Substitutions in a minibinder against phosphoribosylglycinamide formyltransferase

Target, bacterial phosphoribosylglycinamide formyltransferase: MHINELKNFDSKADYERKIIEWLTAEKVEWIVLAGYMKLIGDHILNAYDRRILNIHPSLLPKFKGKDAIGQAFDSGETVTGTTVHYVDSGMDTGEIIEQRSCKIYPDDTKEQLEERIKEIEHQLYPEVIAKIIQ

Starting binder: DDDDDDDPDEDDEYILLISKKELSDDEDRISLNFLAFDKNGGFVYYFPITVNRNNSEEVLEALELFFKIIFSDPDDIILDLREIERLPKEYESQ

The predicted pose of the binder on its target:
Amino acid sequence: MHINELKNFDSKADYERKIIEWLTAEKVEWIVLAGYMKLIGDHILNAYDRRILNIHPSLLPKFKGKDAIGQAFDSGETVTGTTVHYVDSGMDTGEIIEQRSCKIYPDDTKEQLEERIKEIEHQLYPEVIAKIIQ
Amino acid sequence: DDDDDDDPDEDDEYILLISKKELSDDEDRISLNFLAFDKNGGFVYYFPITVNRNNSEEVLEALELFFKIIFSDPDDIILDLREIERLPKEYESQ
């Protein structure tokens, strides 16, 4: 079965119901997000309660929302990091599973900080997922 | 206004789905099936890998490889995306 594009449905709710049918048929156990959660609405949240993960490039609850790396870079803080959390109905508000910090150096460019955070995310996210899906 | 732009980074977002499948001839070996979809619901990657369920290091290595492919900076990626992409070509949308 192919996953259809969201635009082919009369509503997001209808799209979500079809996605849930497919996820159930394929016995999907975990939804792992890295980026904007356009697919995830109320129906999927209810069907996969505590089975949806996200990674956010800040030490939540600091720097919620878009461009968290830029927010931290511009903040004057010397430490930021990344957070793996469960997804609930809010943006960046679900229960935190694990965090990992990194330094912001005075001579960093934004790009250097972005690369440092990406390296941490690529280590942390697999570690957390491996522990949870066991 | 644009208080909730649902489409801020159209090329960088992935939805990863994880399922497990037991292999019939070995109760300790399972297939971890990683599926990646873009923001439009388009199928991007399918990565099935067999691991020993009791070997957490093997499970972690499989996840690390998948994440390296999916979340690495595009400028740094020269890896075998063609190898992974070839497996899912039979699932191309109409």

All structures and outcomes here are computed predictions, not laboratory measurements.

1. Is predicted binding diminished with serine in place of the binder's Phe37, phenylalanine in place of Leu63 and lysine in place of Glu64? Result: Yes, diminished. Ser37 gives up the phenylalanine's contact with target Ile3 and Trp22. On the binder's second helix, Phe63 additionally reaches target Ile133, while Lys64 stays against target Pro126. The binder shifts, and no single substitution can be blamed. The starting design remains the reference, the best so far.

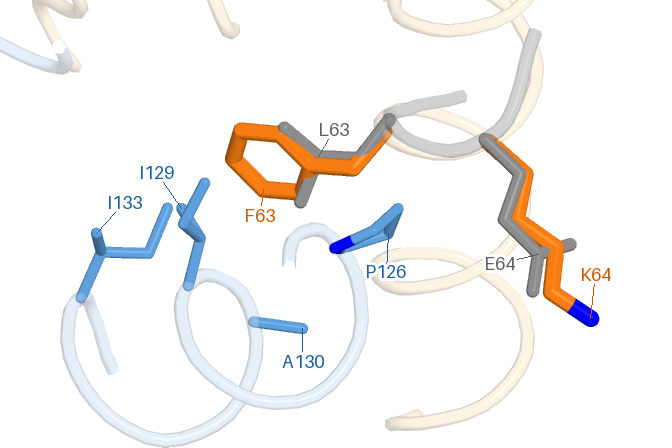
Phenylalanine and lysine in place of Leu63 and Glu64 near target Pro126, Ile129, Ala130 and Ile133, with old side chains gray, new ones orange and target residues blue. These views use one predicted model apiece and draw its polar contacts as dashes; the discussion ignores those that don't recur across predictions.

2. Is the variant with isoleucine in place of Leu63 predicted to be better, worse or tied? Result: Better. Both side chains rest on target Pro126, Ile129 and Ala130. Isoleucine branches closer to the backbone and may fit this nonpolar helical surface more snugly, though the contacts show no difference. This variant becomes the reference.

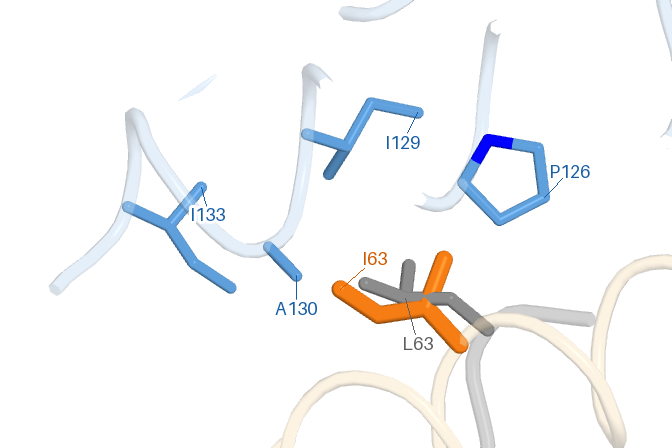
Isoleucine in place of Leu63, beside target Pro126, Ile129 and Ala130.

3. How do leucine in place of Ile18, glutamate in place of Asn40 and glutamine in place of Phe67 affect predicted binding strength? Result: It decreases greatly. Leu18 preserves the first strand's backbone hydrogen bonds to target Glu29 and Trp30, but its packing moves from target Val32 to Trp30 and Ile133. Loop position 40 remains peripheral. Polar Gln67 keeps target Pro126 but loses Tyr125 and Ile129, a plausible contributor to the decline.

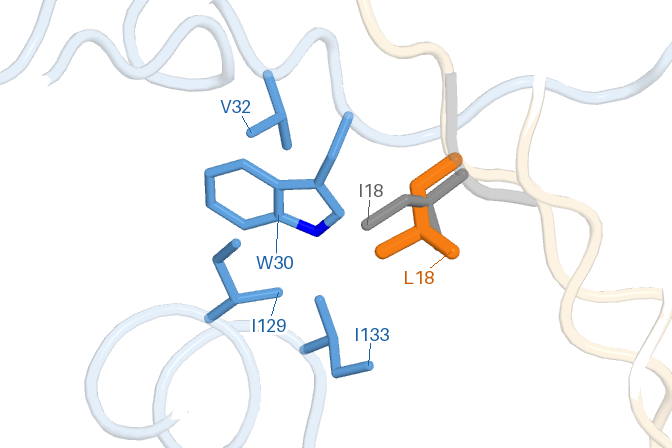
Leucine in place of Ile18, among target Trp30, Val32 and Ile133.

4. With glutamine in place of Glu13, valine in place of Leu17 and aspartate in place of Lys20, is binding predicted to drop? Result: Yes, predicted to drop. Position 13 trades target Gly35 for Tyr36, and the shorter Val17 no longer reaches target Ile31. Lys20 had a salt bridge to target Glu29 and a hydrogen bond to the target's Ile133 backbone. Asp20 loses both and brings a negative charge near Glu29, so repulsion probably contributes.

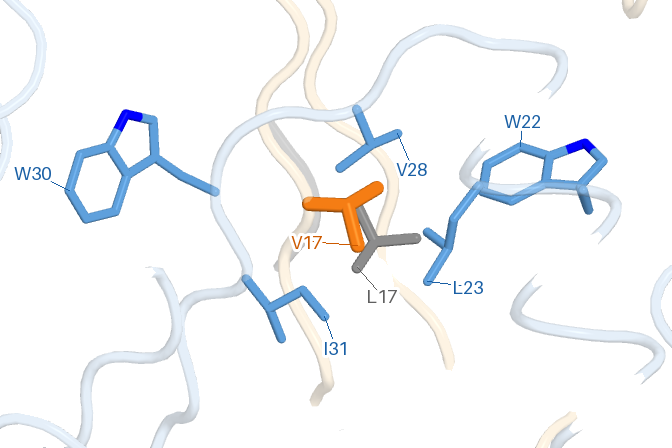
Valine in place of Leu17, near target Trp22, Leu23, Val28 and Ile31.

5. Does the variant with threonine in place of Gly41, leucine in place of Ile63 and leucine in place of Phe71 bind less well than the reference in the model? Result: Yes, less well. Thr41 finds no lasting partner, Leu71 settles against target His122, and the binder shifts. Leu63 keeps the same neighbors but undoes the favorable substitution of variant 2, which likely explains some of the loss.

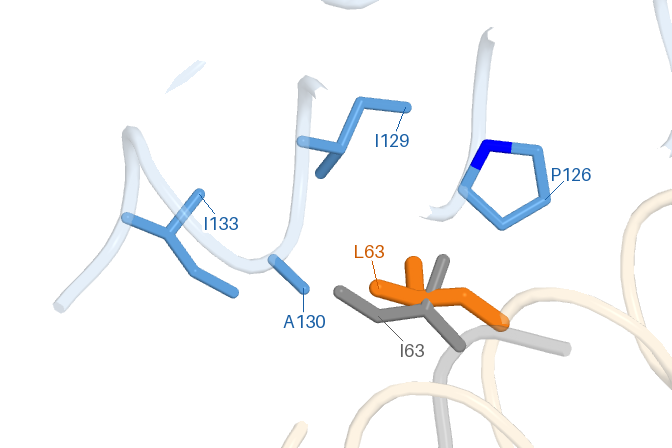
Leucine in place of Ile63, beside target Pro126, Ile129 and Ala130.

6. Should we expect improvement from alanine in place of Ile18, phenylalanine in place of Leu35 and tryptophan in place of Phe67? Result: No, expect a decline. Ala18 loses the backbone bonds to target Glu29 and Trp30 and the packing on Val32. Phe35 adds target Glu26 to its Trp22 contact, and the bulkier Trp67 exchanges target Ile129 for His122. The binder moves and its Lys20 loses its partners, suggesting that the first strand loosens at this end.

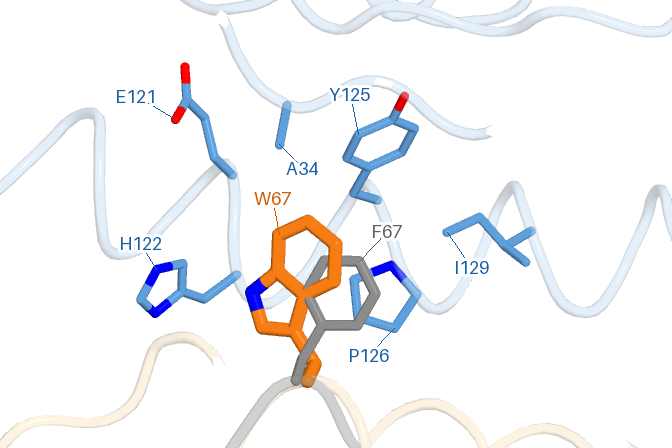
Tryptophan in place of Phe67, near target His122, Tyr125, Pro126 and Ile129.

7. Is predicted binding diminished with aspartate in place of Asn40? Result: No, it is about the same. Asparagine only grazes target Asn4, and aspartate grazes Asn4 and Glu5. A salt bridge appears elsewhere, between binder Asp12 and target Lys118, without evident benefit. The reference stands.

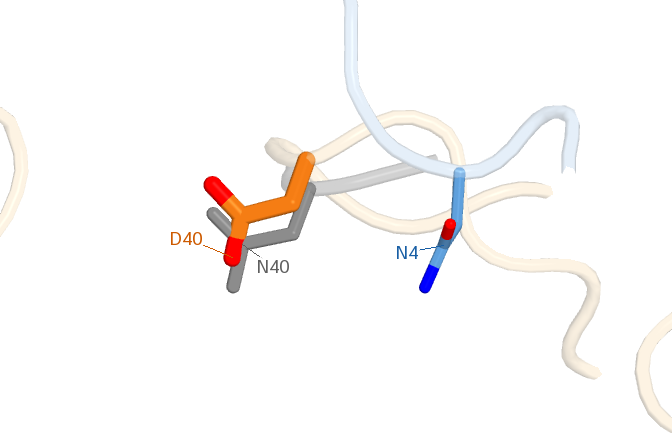
Aspartate in place of Asn40, near target Asn4.

8. Does phenylalanine in place of Leu17 make the prediction better, worse or a tie? Result: Tie. The ring meets the same target residues as leucine: Trp22, Leu23, Val28 and Ile31. This hydrophobic patch seems to accept either side chain, and Leu17 stays.

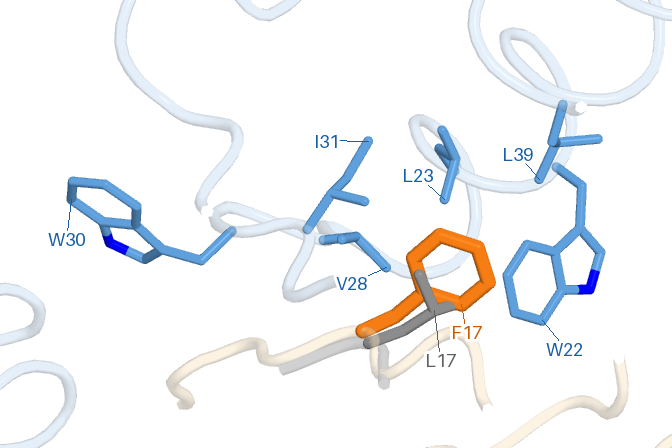
Phenylalanine in place of Leu17, among target Trp22, Leu23, Val28 and Ile31.

9. What does alanine in place of Leu60 do to modelled binding strength? Result: It decreases. From the second helix, leucine covers target Pro126, Glu127 and Ala130, whereas alanine scarcely reaches Ala130. As this is the only substitution, the lost packing is the likely cause.

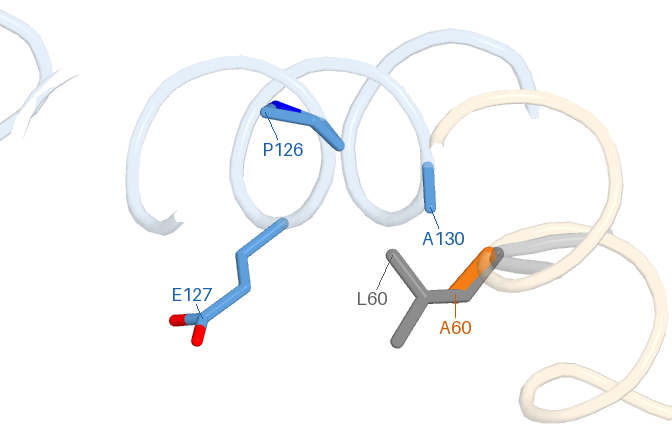
Alanine in place of Leu60, facing target Pro126, Glu127 and Ala130.

10. Assuming arginine in place of Ile15, leucine in place of Phe43 and aspartate in place of Phe67, is binding predicted to drop? Result: Yes, it is. Arg15 abandons the packing on target Leu33 and Tyr36, while Leu43 picks up target Ile3. Asp67 hydrogen-bonds to target His122 but leaves Tyr125 and Ile129. The binder shifts, and its Tyr14 and Leu16 lose their backbone bonds to target Ala34 and Val32. Charged groups appear poorly suited to these nonpolar sites, though their separate effects are unknown.

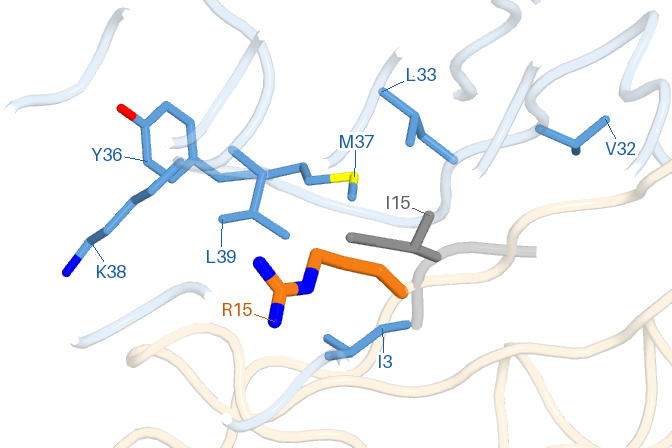
Arginine in place of Ile15, near target Leu33 and Tyr36.

11. With glutamate in place of Asp4, lysine in place of Asp7 and phenylalanine in place of Leu17, is the variant predicted to bind less well than the reference? Result: No, about as well. Neither new charged residue holds on to the target. Phe17 extends to target Ile3 but again brings no clear gain, and none of these is kept.

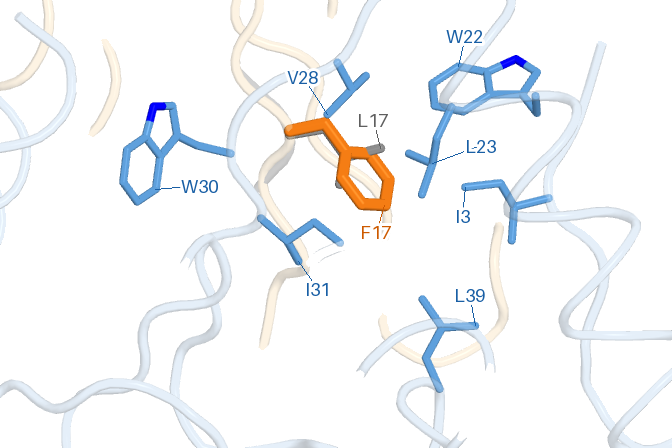
Phenylalanine in place of Leu17, with target Ile3, Trp22, Leu23, Val28 and Ile31.

12. If we introduce glutamate in place of Asp9, should we expect improvement? Result: No, expect no meaningful change. Asp9 lies in a loop near the similarly charged target Glu114, while Glu9 has no stable contact. Relieving that possible repulsion seems to matter little, and Asp9 stays.

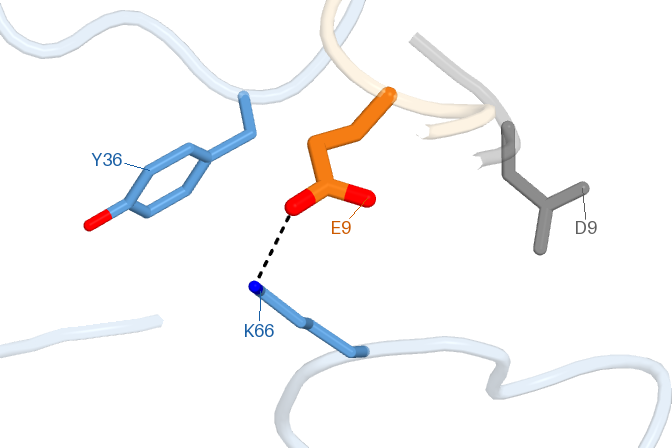
Glutamate in place of Asp9, with the old binder overlaid on the new pose and target Tyr36 and Lys66 drawn.

13. Is predicted binding diminished with isoleucine in place of Leu35, tryptophan in place of Gly41 and leucine in place of Ile70? Result: No, it is enhanced. Position 35 still meets target Trp22, and position 70 makes no lasting target contact. Where glycine merely brushed the target, Trp41 lies against target Tyr15, Ile19 and Ile44. Binder Asn40 gains a backbone hydrogen bond to target Tyr15, while binder Tyr14 loses its bond to target Ala34. The new hydrophobic packing is the likeliest benefit, though it is not tested alone. All three substitutions enter the reference.

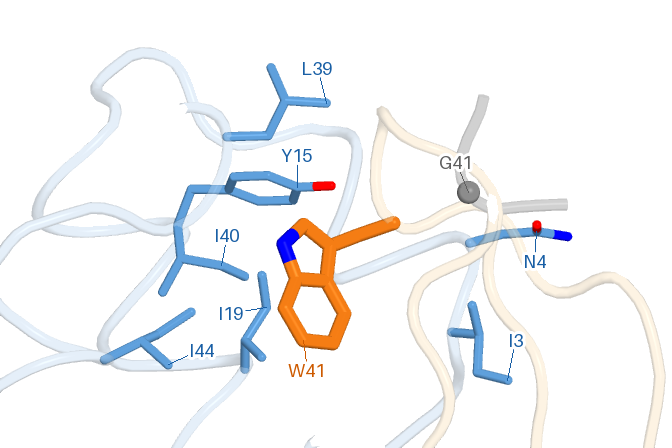
Tryptophan in place of Gly41, with target Tyr15, Ile19 and Ile44.

14. On this new reference, is aspartate in place of Asn40 predicted to be better, worse or tied? Result: Tie. Both residues bond to target Tyr15 through the backbone, which may explain why the side chain matters little. Asn40 stays.

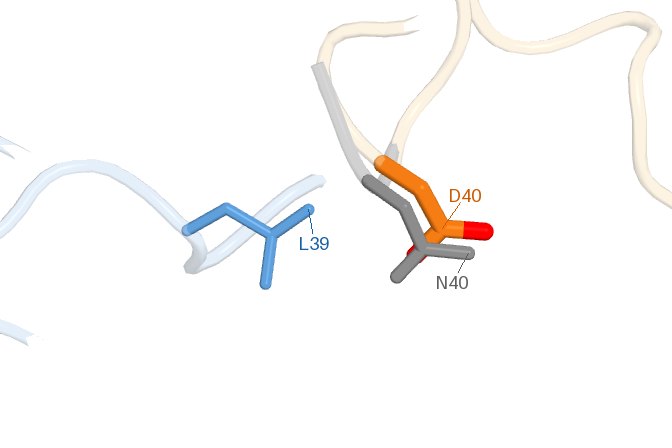
Aspartate in place of Asn40, near target Leu39.

15. What is the impact on predicted binding strength of leucine in place of Glu10, arginine in place of Ser19 and leucine in place of Phe37? Result: It increases. Position 10 has no steady partner before or after. Arg19, on the first strand, leans on target Lys27 despite their like charges, where serine made only glancing contact. Leu37 loses target Ile3 and Trp22, so those contacts appear dispensable here. Binder Trp41 leaves target Tyr15, but binder Glu13 meets target Gly35 and binder Tyr14 regains its backbone bond to target Ala34. Restored strand pairing may help, but the contacts give no clear explanation. All three are carried forward.

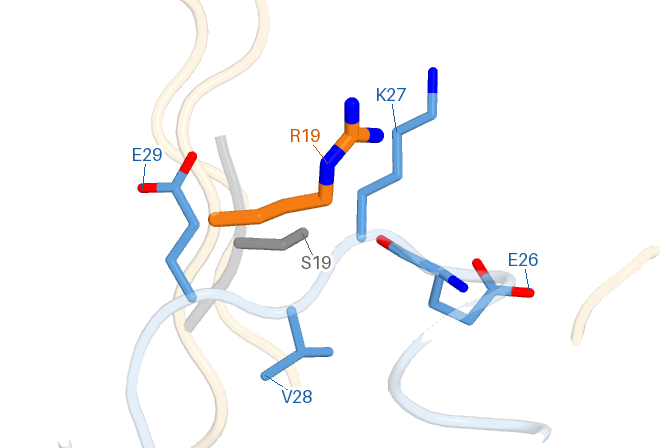
Arginine in place of Ser19, alongside target Glu26, Lys27, Val28 and Glu29.

16. If aspartate is now introduced in place of Asn40, is binding predicted to drop? Result: No, it is predicted to stay level. The backbone bond to target Tyr15 persists, and a hydrogen bond to target Lys38 becomes a salt bridge. Binder Arg19 also pairs with target Glu26. These charge pairs bring no clear gain, perhaps because water competes for them, and the reference stands.

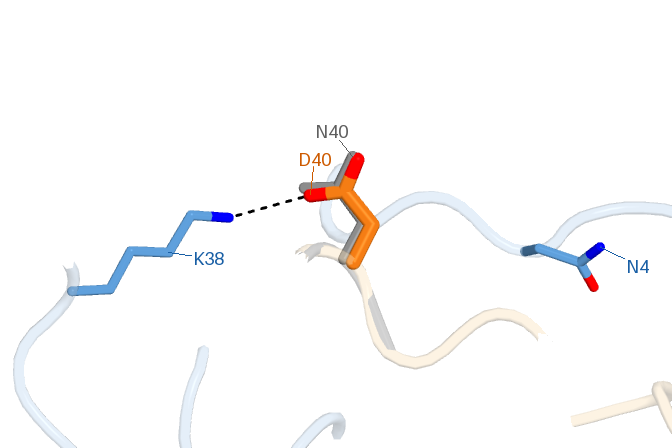
Aspartate in place of Asn40, with target Asn4 and Lys38.

The best design is variant 15, predicted to bind far better than the start, with a confidently modelled interface: DDDDDDDPDLDDEYILLIRKKELSDDEDRISLNFIALDKNWGFVYYFPITVNRNNSEEVLEAIELFFKILFSDPDDIILDLREIERLPKEYESQ

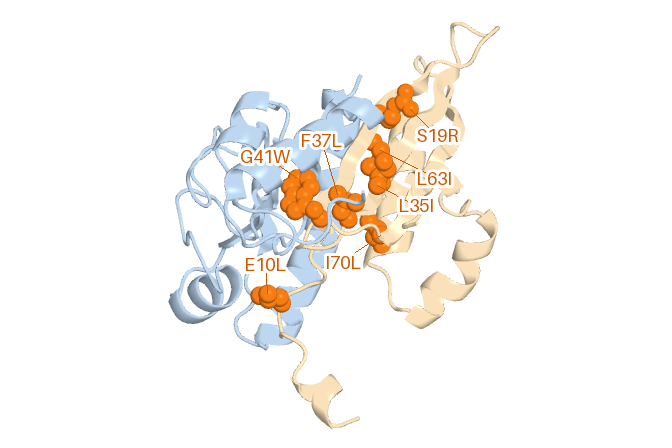
The final complex, with the target pale blue, the binder pale orange and side chains that differ from the start as orange spheres.

The predictions favor a binder that pairs a strand with the target and covers the neighboring nonpolar surfaces. Binder Tyr14, Leu16 and Ile18 bond through their backbones to the target strand running from Glu29 to Ala34. Hydrophobic side chains suit positions 15, 17 and 18, with leucine or phenylalanine serving equally at 17, and lysine at 20 reaches the target's end. Against the target helix around Pro126, the clearest preferences are leucine over alanine at binder position 60 and isoleucine over leucine at 63. Phenylalanine at 67 and tryptophan at 41, the latter against target Ile19, Leu23 and Ile44, also look favorable, though only from combined substitutions.

The predictions argue against trimming the packed side chains, putting polar or charged groups at 15 or 67, or placing an acid at 20 beside target Glu29. Adjusting charges at position 40 or in the binder's acidic opening stretch offers little on its own.